Binder mutations against a site-specific DNA-methyltransferase

The target is a site-specific DNA-methyltransferase (adenine-specific) from Pseudomonadota.

Target sequence: MAQHAAAESRGAALAAFKKTFRELAPYKHRYEVFKDFVTMAACSLHNSLHKDPAREEEYLAIIAGYKKPDQEAFPKLMAHLVMALDSEPRDILGPLYMELEIANKDAGQFFTPPELSELMANLTFGDMLGRLDSQPFITAGEPACGGGGMILALVKVMTRAGHDPARKLWVQAIDVDRLAALMCYVQLSLWNVPAEIIVGNTLSWDIREVWYTPAHHMGLWKYRLRRTENSLEVEISATERPAHKTPPPEPTTPLTQRTPEPPAVKPSQLGFDF

Starting minibinder: MSAAERFLERLRRGDGSITLFDLLKFAARLVVEGRNEEAVERYREAVDLFSENNGVSISESSPRIFYFRIR

A model of the two together, with the target as the first chain:
């Protein structure tokens, strides 16, 4: 009953999204408008907790390219996306992007259908969740994340098993395609997933951008990851790096721009003043 | 009382289960219902309560945070 009602609500929200999107800024290519929407959403979510002037400047530069009546449609698009995501963790943006891809062959991006991602997650993540019997959280790496569909499927599996992903999961997600990486960033941010999203290719040491979700900051994950390395021997890098067993990595440049950690913040400072 | 009033009351009680996504859903519902002026005021109040409950500072000067800023 609840699952059926949620699917109907998601369908209505997607239809409203598509209608608003079709009417928005007819003087621009549909792929460009979609990219601009995702980019502005990512900048807005990023700056919700950690204001970065560069993200604000990017948002303002993008919206300045739209006529004033069309500027009002972007909040409506965001509202429809939020309502479409409401019922369950699911990649909504990937399918929308692929629908628009038919009109723009140069994009070349392919996203796994959410139903396949969920099936794969149910078949493959049981052993990963078993680690929670002996460690406080799981780290996961996704080297070609797309819109984050497999990550969201993992979130769904974890939630069904009674675990809170915001406390028990940390993700490094990587994609060379900026639009794909930012789609992942938006959807993981909305689902309160602690994550580091990298635009680039860690195998080639080409790291162009690093984005942290709001949940990463709110959960003090810089501190938690450091503490675990010191006391729980979590294999953070095993899922984030190429296998280096036989030839050593080429070390001429720092491995990543992953910041070591902020000054230590004790858990009692997080919300115990309430 | 309305759904909006119930959500704000949860925040006033310090309900620690409320997430950033819950704030966004609250505002999004008001926008899709055409209650844009109320959405701005209720969102501002909810953000203040959420920030206090979680010991964080959500930027009030970030007019781009949610696209829901009506004016």
């Amino acid at each position: 009953m609840a699952q059926h009602a949620a699917a109907e609500s998601r369908g209505a929200a997607l239809a409203a999204f598509k209608k608003t999107f079709r009417e928005l800024a007819p003087y621009k290519h549909r792929y460009e408008v979609f990219k601009d929407f995702v980019t502005m959403a990512a900048c807005s979510l990023h700056n919700s907790l950690h204001k970065d002037p560069a993200r604000e400047e990017e948002y303002l530069a993008i919206i300045a390219g739209y006529k004033k009546p069309d500027q009002e449609a972007f909040p409506k698009l965001m509202a429809h996306l939020v309502m479409a995501l409401d019922s369950e963790p699911r990649d909504i943006l990937g399918p929308l992007y692929m629908e628009l891809e038919i009109a723009n062959k140069d994009a070349g991006q392919f996203f796994t259908p959410p139903e396949l991602s969920e099936l794969m997650a149910n078949l493959t993540f049981g052993d990963m969740l078993g680690r929670l019997d002996s460690q406080p959280f799981i780290t996961a790496g996704e080297p070609a994340c797309g819109g984050g569909g497999m990550i969201l499927a993992l979130v769904k599996v974890m939630t069904r098993a009674g675990h809170d992903p915001a406390r028990k999961l940390w993700v490094q997600a990587i994609d060379v395609d900026r639009l794909a990486a930012l789609m992942c960033y938006v959807q993981l941010s909305l689902w309160n997933v602690p994550a580091e999203i990298i635009v680039g290719n860690t195998l080639s040491w080409d790291i162009r951008e690093v984005w942290y979700t709001p949940a990463h900051h709110m959960g003090l994950w810089k501190y938690r990851l450091r503490r675990t390395e010191n006391s729980l021997e979590v294999e953070i890098s095993a899922t984030e790096r190429p296998a280096h067993k036989t030839p050593p990595p080429e070390p001429t440049t720092p491995l990543t721009q992953r910041t070591p950690e902020p000054p230590a913040v004790k858990p009692s400072q997080l919300g115990f003043d309430f | 009382m309305s759904a909006a009033e119930r959500f704000l009351e949860r925040l006033r009680r310090g309900d620690g289960s409320i997430t950033l996504f819950d704030l966004l859903k609250f505002a999004a519902r008001l926008v899709v219902e055409g209650r844009n002026e109320e959405a701005v005021e209720r969102y501002r109040e909810a953000v203040d309560l959420f920030s206090e409950n979680n010991g964080v500072s959500i930027s009030e000067s970030s007019p781009r945070i949610f696209y829901f800023r009506i004016r």

All structures and changes in binding described here come from prediction, not experiment.

The first step makes the binder mutations V32S in helix 2 and P63K and F66L in helix 4, and predicted affinity is far lower. The original residues only graze the target: Val32 at target Ala79, His80 and Met83, Pro63 at target Glu56, and Phe66 at target Ser44 and Met78. The variant cannot be placed reliably, and such light contacts do not explain so large a loss.

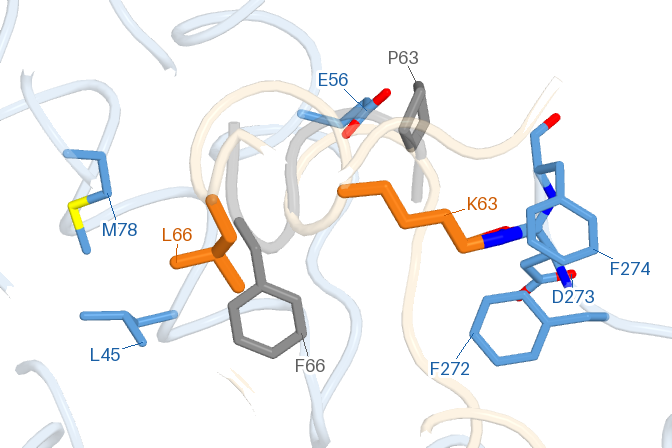
F66L and P63K near target Leu45, Glu56 and Met78, with old side chains in gray, new ones in orange and target residues in blue. These views use one predicted model apiece and draw its polar contacts as dashes; a bond that most other predictions lack is treated as absent in the text.

Made from the starting design again, R29I, V56H and F66K are predicted to be strongly deleterious. Binder Val56, in a loop, originally rests on target Leu49, while binder Arg29 and Phe66 make only glancing contact. No dependable pose emerges, so the cost of replacing two hydrophobic side chains with polar ones is only a possible explanation.

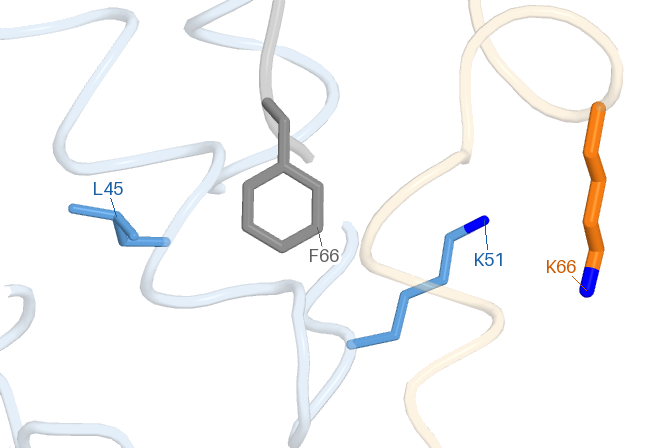
F66K, with the variant laid onto the earlier pose, near target Leu45 and Lys51.

F21N, G55A and Y67A give lower predicted affinity than the starting design. Binder Phe21, in helix 2, lies against target Val82, Leu85, Asp86, Leu190 and Trp191. In a shifted pose, the asparagine hydrogen bonds to the backbone of target Ser189 and Leu190 but gives up most of that packing, probably a poor trade. Neither loop alanine holds a contact, and the starting design stays.

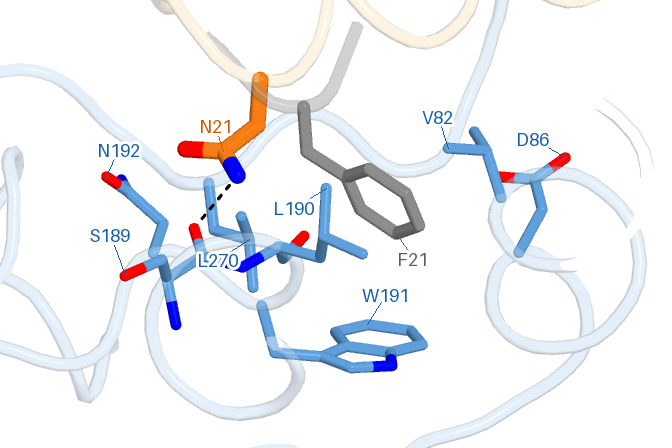
F21N among target Val82, Asp86, Ser189, Leu190, Trp191 and Asn192.

The next step, V32L with I65F, is predicted to be beneficial. In helix 4, binder Ile65 only brushes target Ser44, whereas phenylalanine reaches target Phe37, Met40, Ala41 and Ser44. Binder Leu32 likewise settles against target Ala79 and His80, which valine scarcely reaches. Both larger side chains seem to fill unused space against the target's helices, though their shares cannot be separated. This becomes the best design so far.

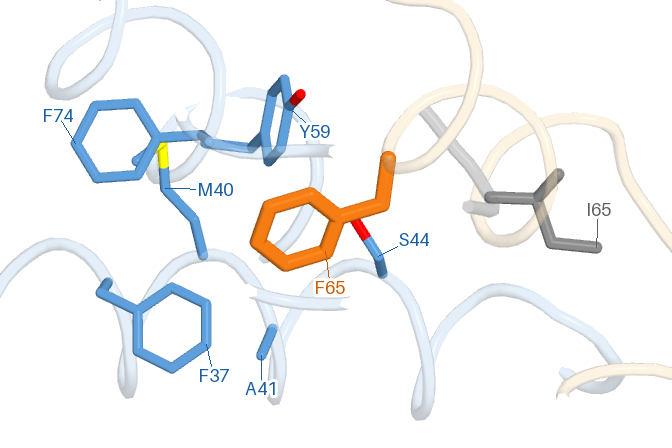
I65F, with the old binder laid onto the new pose, beside target Phe37, Met40, Ala41 and Ser44.

With L20A, F21L and F65M added to that design, predicted affinity is lower. In helix 2, binder Ala20 loses leucine's contact with target Pro214, and binder Leu21 keeps target Leu85 and Asp86 but not Leu190 or Trp191. Binder Met65 finds no lasting partner. The pose shifts, and the salt bridge from binder Lys25 to target Asp86 breaks. Reduced packing at several sites is the likely cause, and the mutations are dropped.

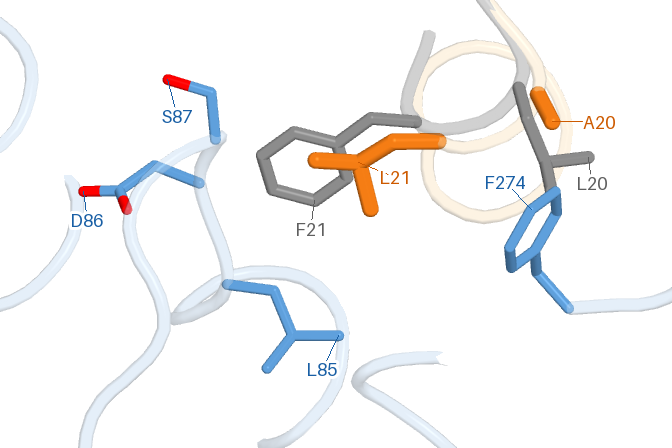
F21L and L20A, with the old binder laid onto the new pose, near target Leu85, Asp86 and Ser87.

F50H, S61I and F65I together are predicted to be deleterious and are not kept. In helix 3, binder His50 loses the contact phenylalanine makes with target Met218, and in helix 4, binder Ile61 loses serine's contact with target Asn47. As the pose moves, binder Ile65 meets target Leu45 instead of the patch around Phe37, suggesting that a branched aliphatic side chain is a poor substitute for the ring.

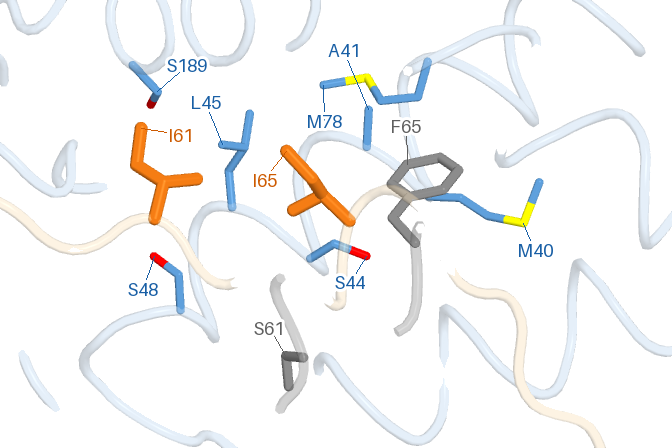
F65I and S61I with target Met40, Ala41, Ser44, Leu45 and Ser189.

Predicted affinity is far lower with A28D, F50L and F68L. In the best design so far, binder Ala28 in helix 2 sits against target Ala79 and Val82, binder Phe50 against target Met218, and the binder's loop residue Phe68 against target Ile63, Gln71, Phe74 and Pro75. Forcing a charged aspartate onto a nonpolar surface could be costly, but the variant has no trustworthy pose to confirm this. It is set aside.

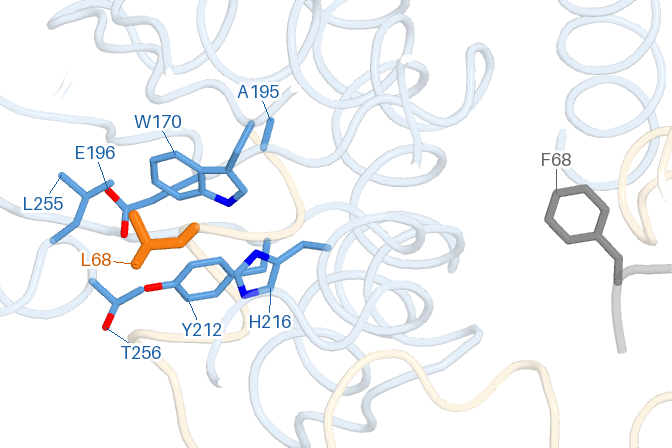
F68L, with the variant laid onto the earlier pose, and target Trp170, Ala195, Glu196, Tyr212 and His216.

S51F in helix 3 and S57E in the following loop are predicted to be deleterious. Binder Phe51 gains contact with target Ser48 and Leu49, while binder Glu57 loses serine's faint touch on them. The backbone hydrogen bond between binder Ser59 and target Ser48 also disappears. The added ring may disturb the loop more than its packing repays, and the pair is discarded.

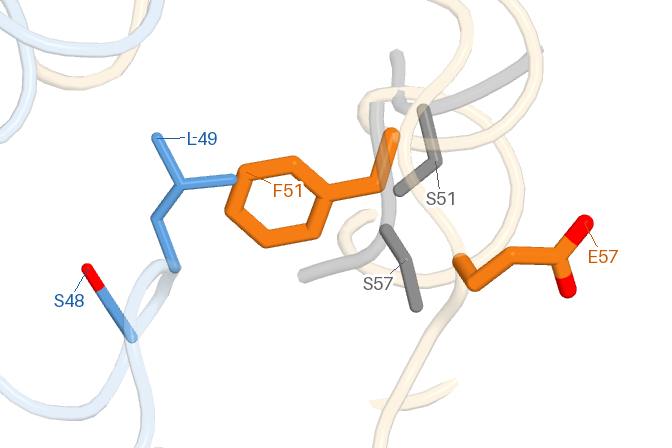
S51F and S57E beside target Ser48 and Leu49.

F21R with F68P is predicted to be neutral. Binder Arg21 still lies against target Leu190 and Trp191, and adds a salt bridge to target Asp86 and a hydrogen bond to its backbone. Binder Pro68 retains only target Pro75 from phenylalanine's broader footprint. Gains and losses may cancel, or both may be small. The best design so far is unchanged.

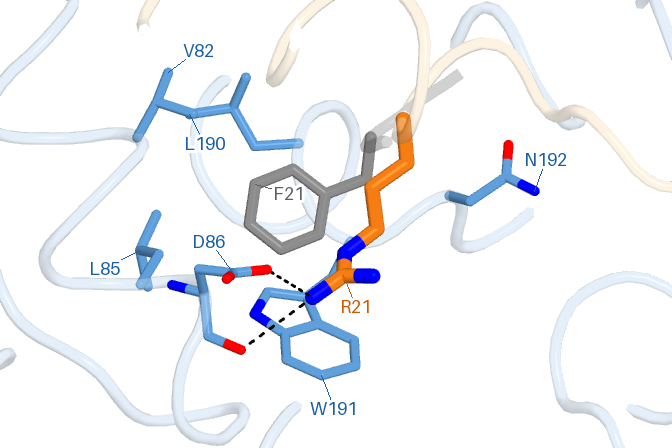
F21R among target Val82, Leu85, Asp86, Leu190 and Trp191.

When F21R is combined with L24Y and S59T, predicted affinity is higher, and all three are carried forward. Binder Arg21 again pairs with target Asp86. In helix 2, binder Tyr24 lies against target Leu45 and Leu190, which leucine only skims, and binder Thr59 preserves the loop's backbone hydrogen bond to target Ser48. The longer reach of tyrosine is a plausible source of the gain, although no variant isolates it.

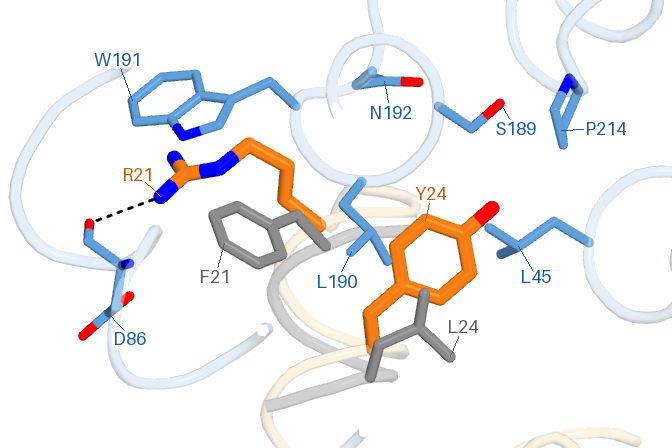
F21R and L24Y with target Leu45, Asp86, Leu190 and Trp191.

On that background, A39H, S57E and S62L are predicted to be beneficial and are kept. In helix 4, binder Leu62 meets target Ser48, where serine has no stable contact. Binder His39 in helix 3 stays off the target, and Glu57 remains marginal. The pose shifts, bringing binder Arg64 into a salt bridge with target Glu56 and binder Ser61 against target Asn47, so the benefit may come from reseating helix 4.

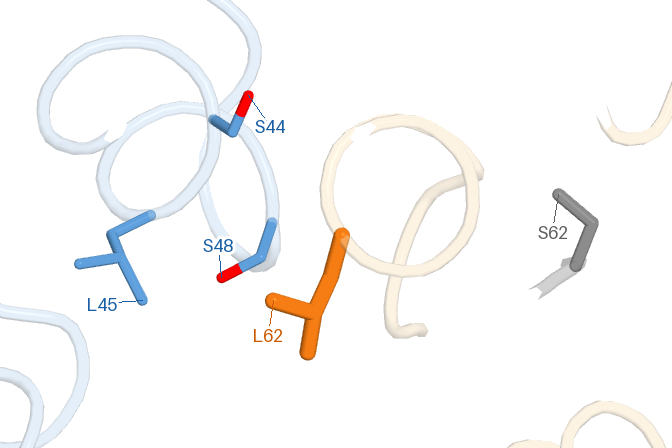
S62L, with the old binder laid onto the new pose, near target Ser44, Leu45 and Ser48.

Adding V40A, D48R and F68P gives higher predicted affinity and a new best design so far. Binder positions 40 and 48, in helix 3, have no lasting target contact before or after. Binder Pro68 rests on target Pro75, replacing phenylalanine's contacts with target Gln71 and Glu72. Elsewhere, binder Ile58 gains target Leu49 and binder Leu62 leaves target Ser48. These modest exchanges do not clearly explain the improvement.

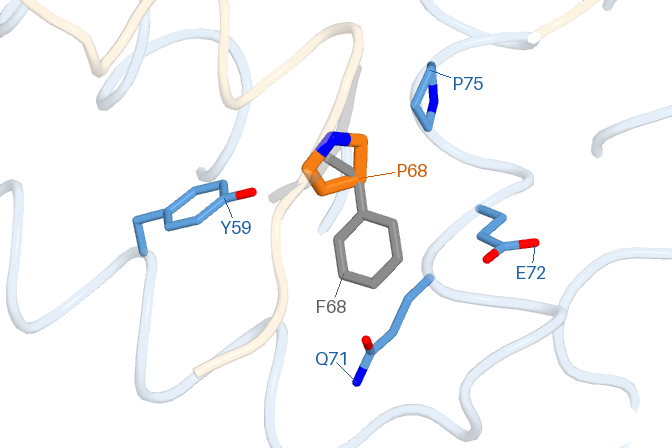
F68P near target Tyr59, Gln71, Glu72 and Pro75.

The step that makes S51F, S61A and R69A is predicted to be deleterious. Binder Phe51 gains target Leu49 and Met218, binder Ala61 touches target Ser44 as well as Asn47, and loop position 69 stays unengaged. However, binder Ile58 loses target Leu49. Both variants with Phe51 thus lose a contact from the neighboring loop, which hints at crowding. None of these mutations is retained.

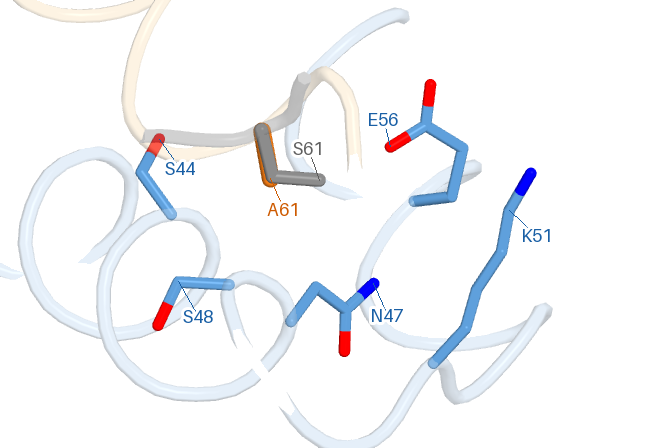
S61A beside target Ser44, Asn47 and Ser48.

R21Q, R35A and I70Y leave predicted affinity about the same and are not adopted. Binder Gln21 keeps target Trp191 but loses the bonds to target Asp86, while the binder's loop residues Ala35 and Tyr70 hold no contact. Binder Ser61 gains hydrogen bonds to the backbone of target Ser44, Asn47 and Ser48. Either these compensate, or the arginine's salt bridge contributes little.

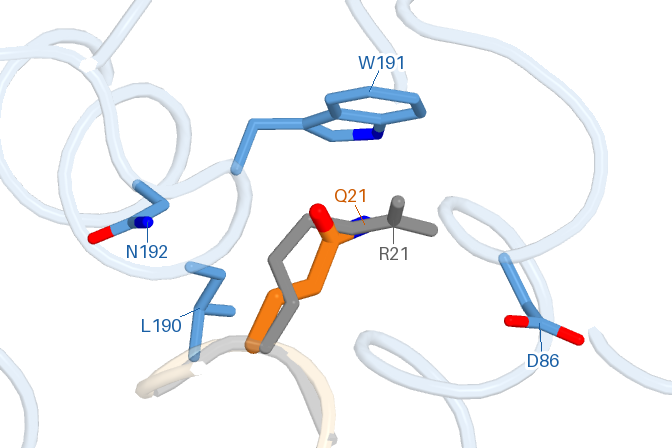
R21Q with target Asp86, Leu190, Trp191 and Asn192.

For A28V, T59H and R64I, predicted affinity is far lower than for the best design so far. Binder Ile64 touches target Ser44 but forfeits arginine's salt bridge to target Glu56 and its contact with target Tyr59. Binder His59 keeps the backbone bond to target Ser48 but loses the one to Asn47. Binder Val28 keeps alanine's partners, yet nearby Val31 and Leu32 lose target Ala79 and His80, respectively. Lost polar pairing and extra bulk under helix 2 may both contribute.

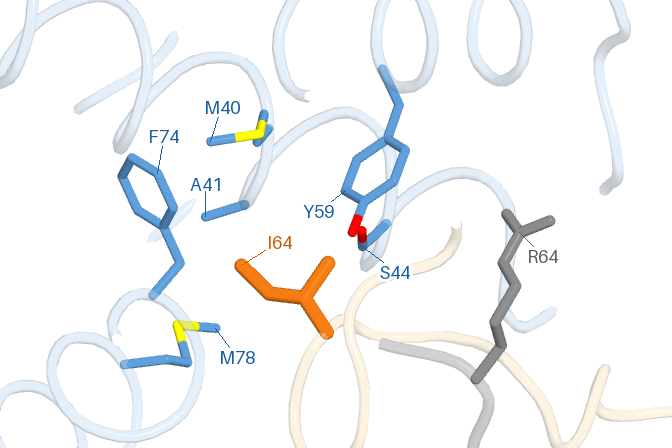
R64I, with the old binder laid onto the new pose, near target Met40, Ser44 and Tyr59.

R21M and Y24V, made on the same parent, are predicted to be deleterious. Binder Met21 touches target Leu190 but cannot form a salt bridge with target Asp86. Binder Val24 contacts target Val82 and Leu190 and no longer reaches Leu45. Since the glutamine variant tolerates losing the same salt bridge, removal of the tyrosine may matter more. Neither mutation is kept.

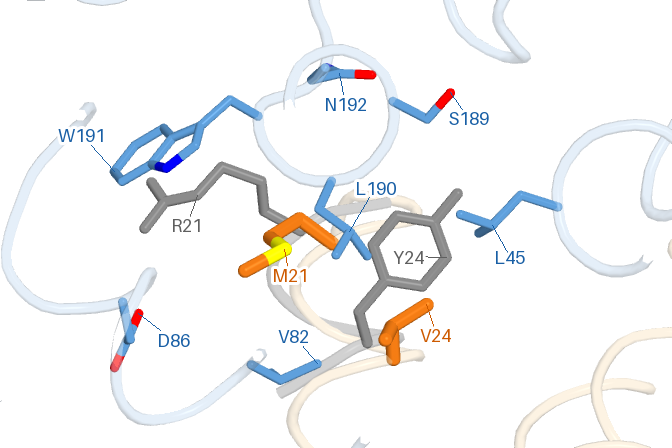
R21M and Y24V among target Leu45, Val82, Asp86 and Leu190.

V56S with F65V lowers predicted affinity. Binder Ser56 only skims target Leu49 and Met218, which valine covers. Binder Val65 retains target Ser44 and Met78 but loses Phe37, Met40, Ala41 and Tyr59. Both mutations remove nonpolar surface from the interface, which probably accounts for the result.

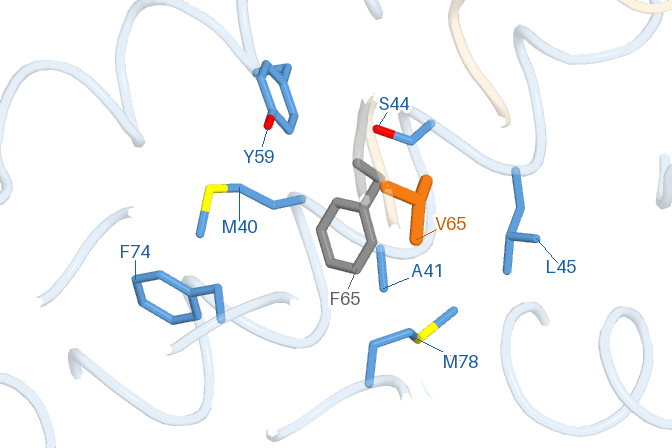
F65V with target Met40, Ala41, Ser44, Tyr59 and Met78.

The best design overall carries F21R, L24Y, V32L, A39H, V40A, D48R, S57E, S59T, S62L, I65F and F68P. Its predicted affinity is far higher than that of the starting design, and its interface is modelled with confidence.

Final sequence: MSAAERFLERLRRGDGSITLRDLYKFAARLVLEGRNEEHAERYREAVRLFSENNGVEITESLPRFFYPRIR

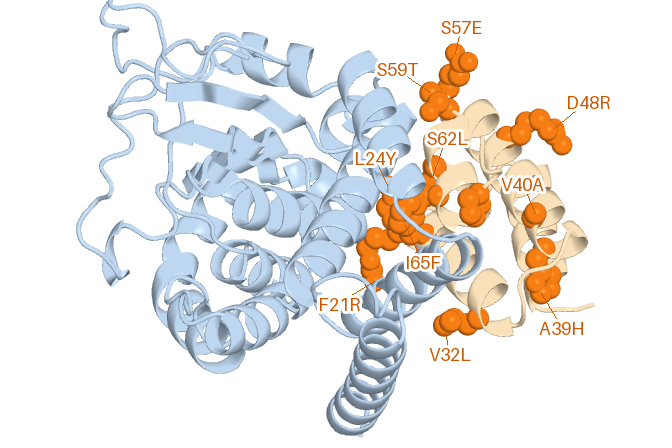
The final complex, with the target in pale blue, the binder in pale orange and side chains that differ from the start as orange spheres.

The predictions favor a binder that covers this target's nonpolar helical surfaces. Binder position 65 suits phenylalanine, which spans target Phe37, Met40, Ala41, Ser44, Tyr59 and Met78. Along binder helix 2, they favor tyrosine at 24 against target Leu45 and Leu190, a small alanine at 28 against target Ala79, Val82 and Met83, and leucine at 32 against target Ala79 and His80. The binder's hydrophobic Leu20, Phe50, Val56 and Ile58 together cover target Leu49, Pro214 and Met218, while binder Phe66 and Pro68 meet target Met78 and Pro75.

Around that packing, the favored design pairs binder Arg21 and Lys25 with target Asp86, binder Arg64 with target Glu56, and the backbone of binder Thr59 with that of target Ser48. Phenylalanine or glutamine also appears tolerable at 21. The predictions argue against aliphatic replacements at 65, charge or bulk at 28, phenylalanine at 51, polar residues at 56, and loss of Arg64 or Phe66. Each of these preferences is inferred from mutations made in combination.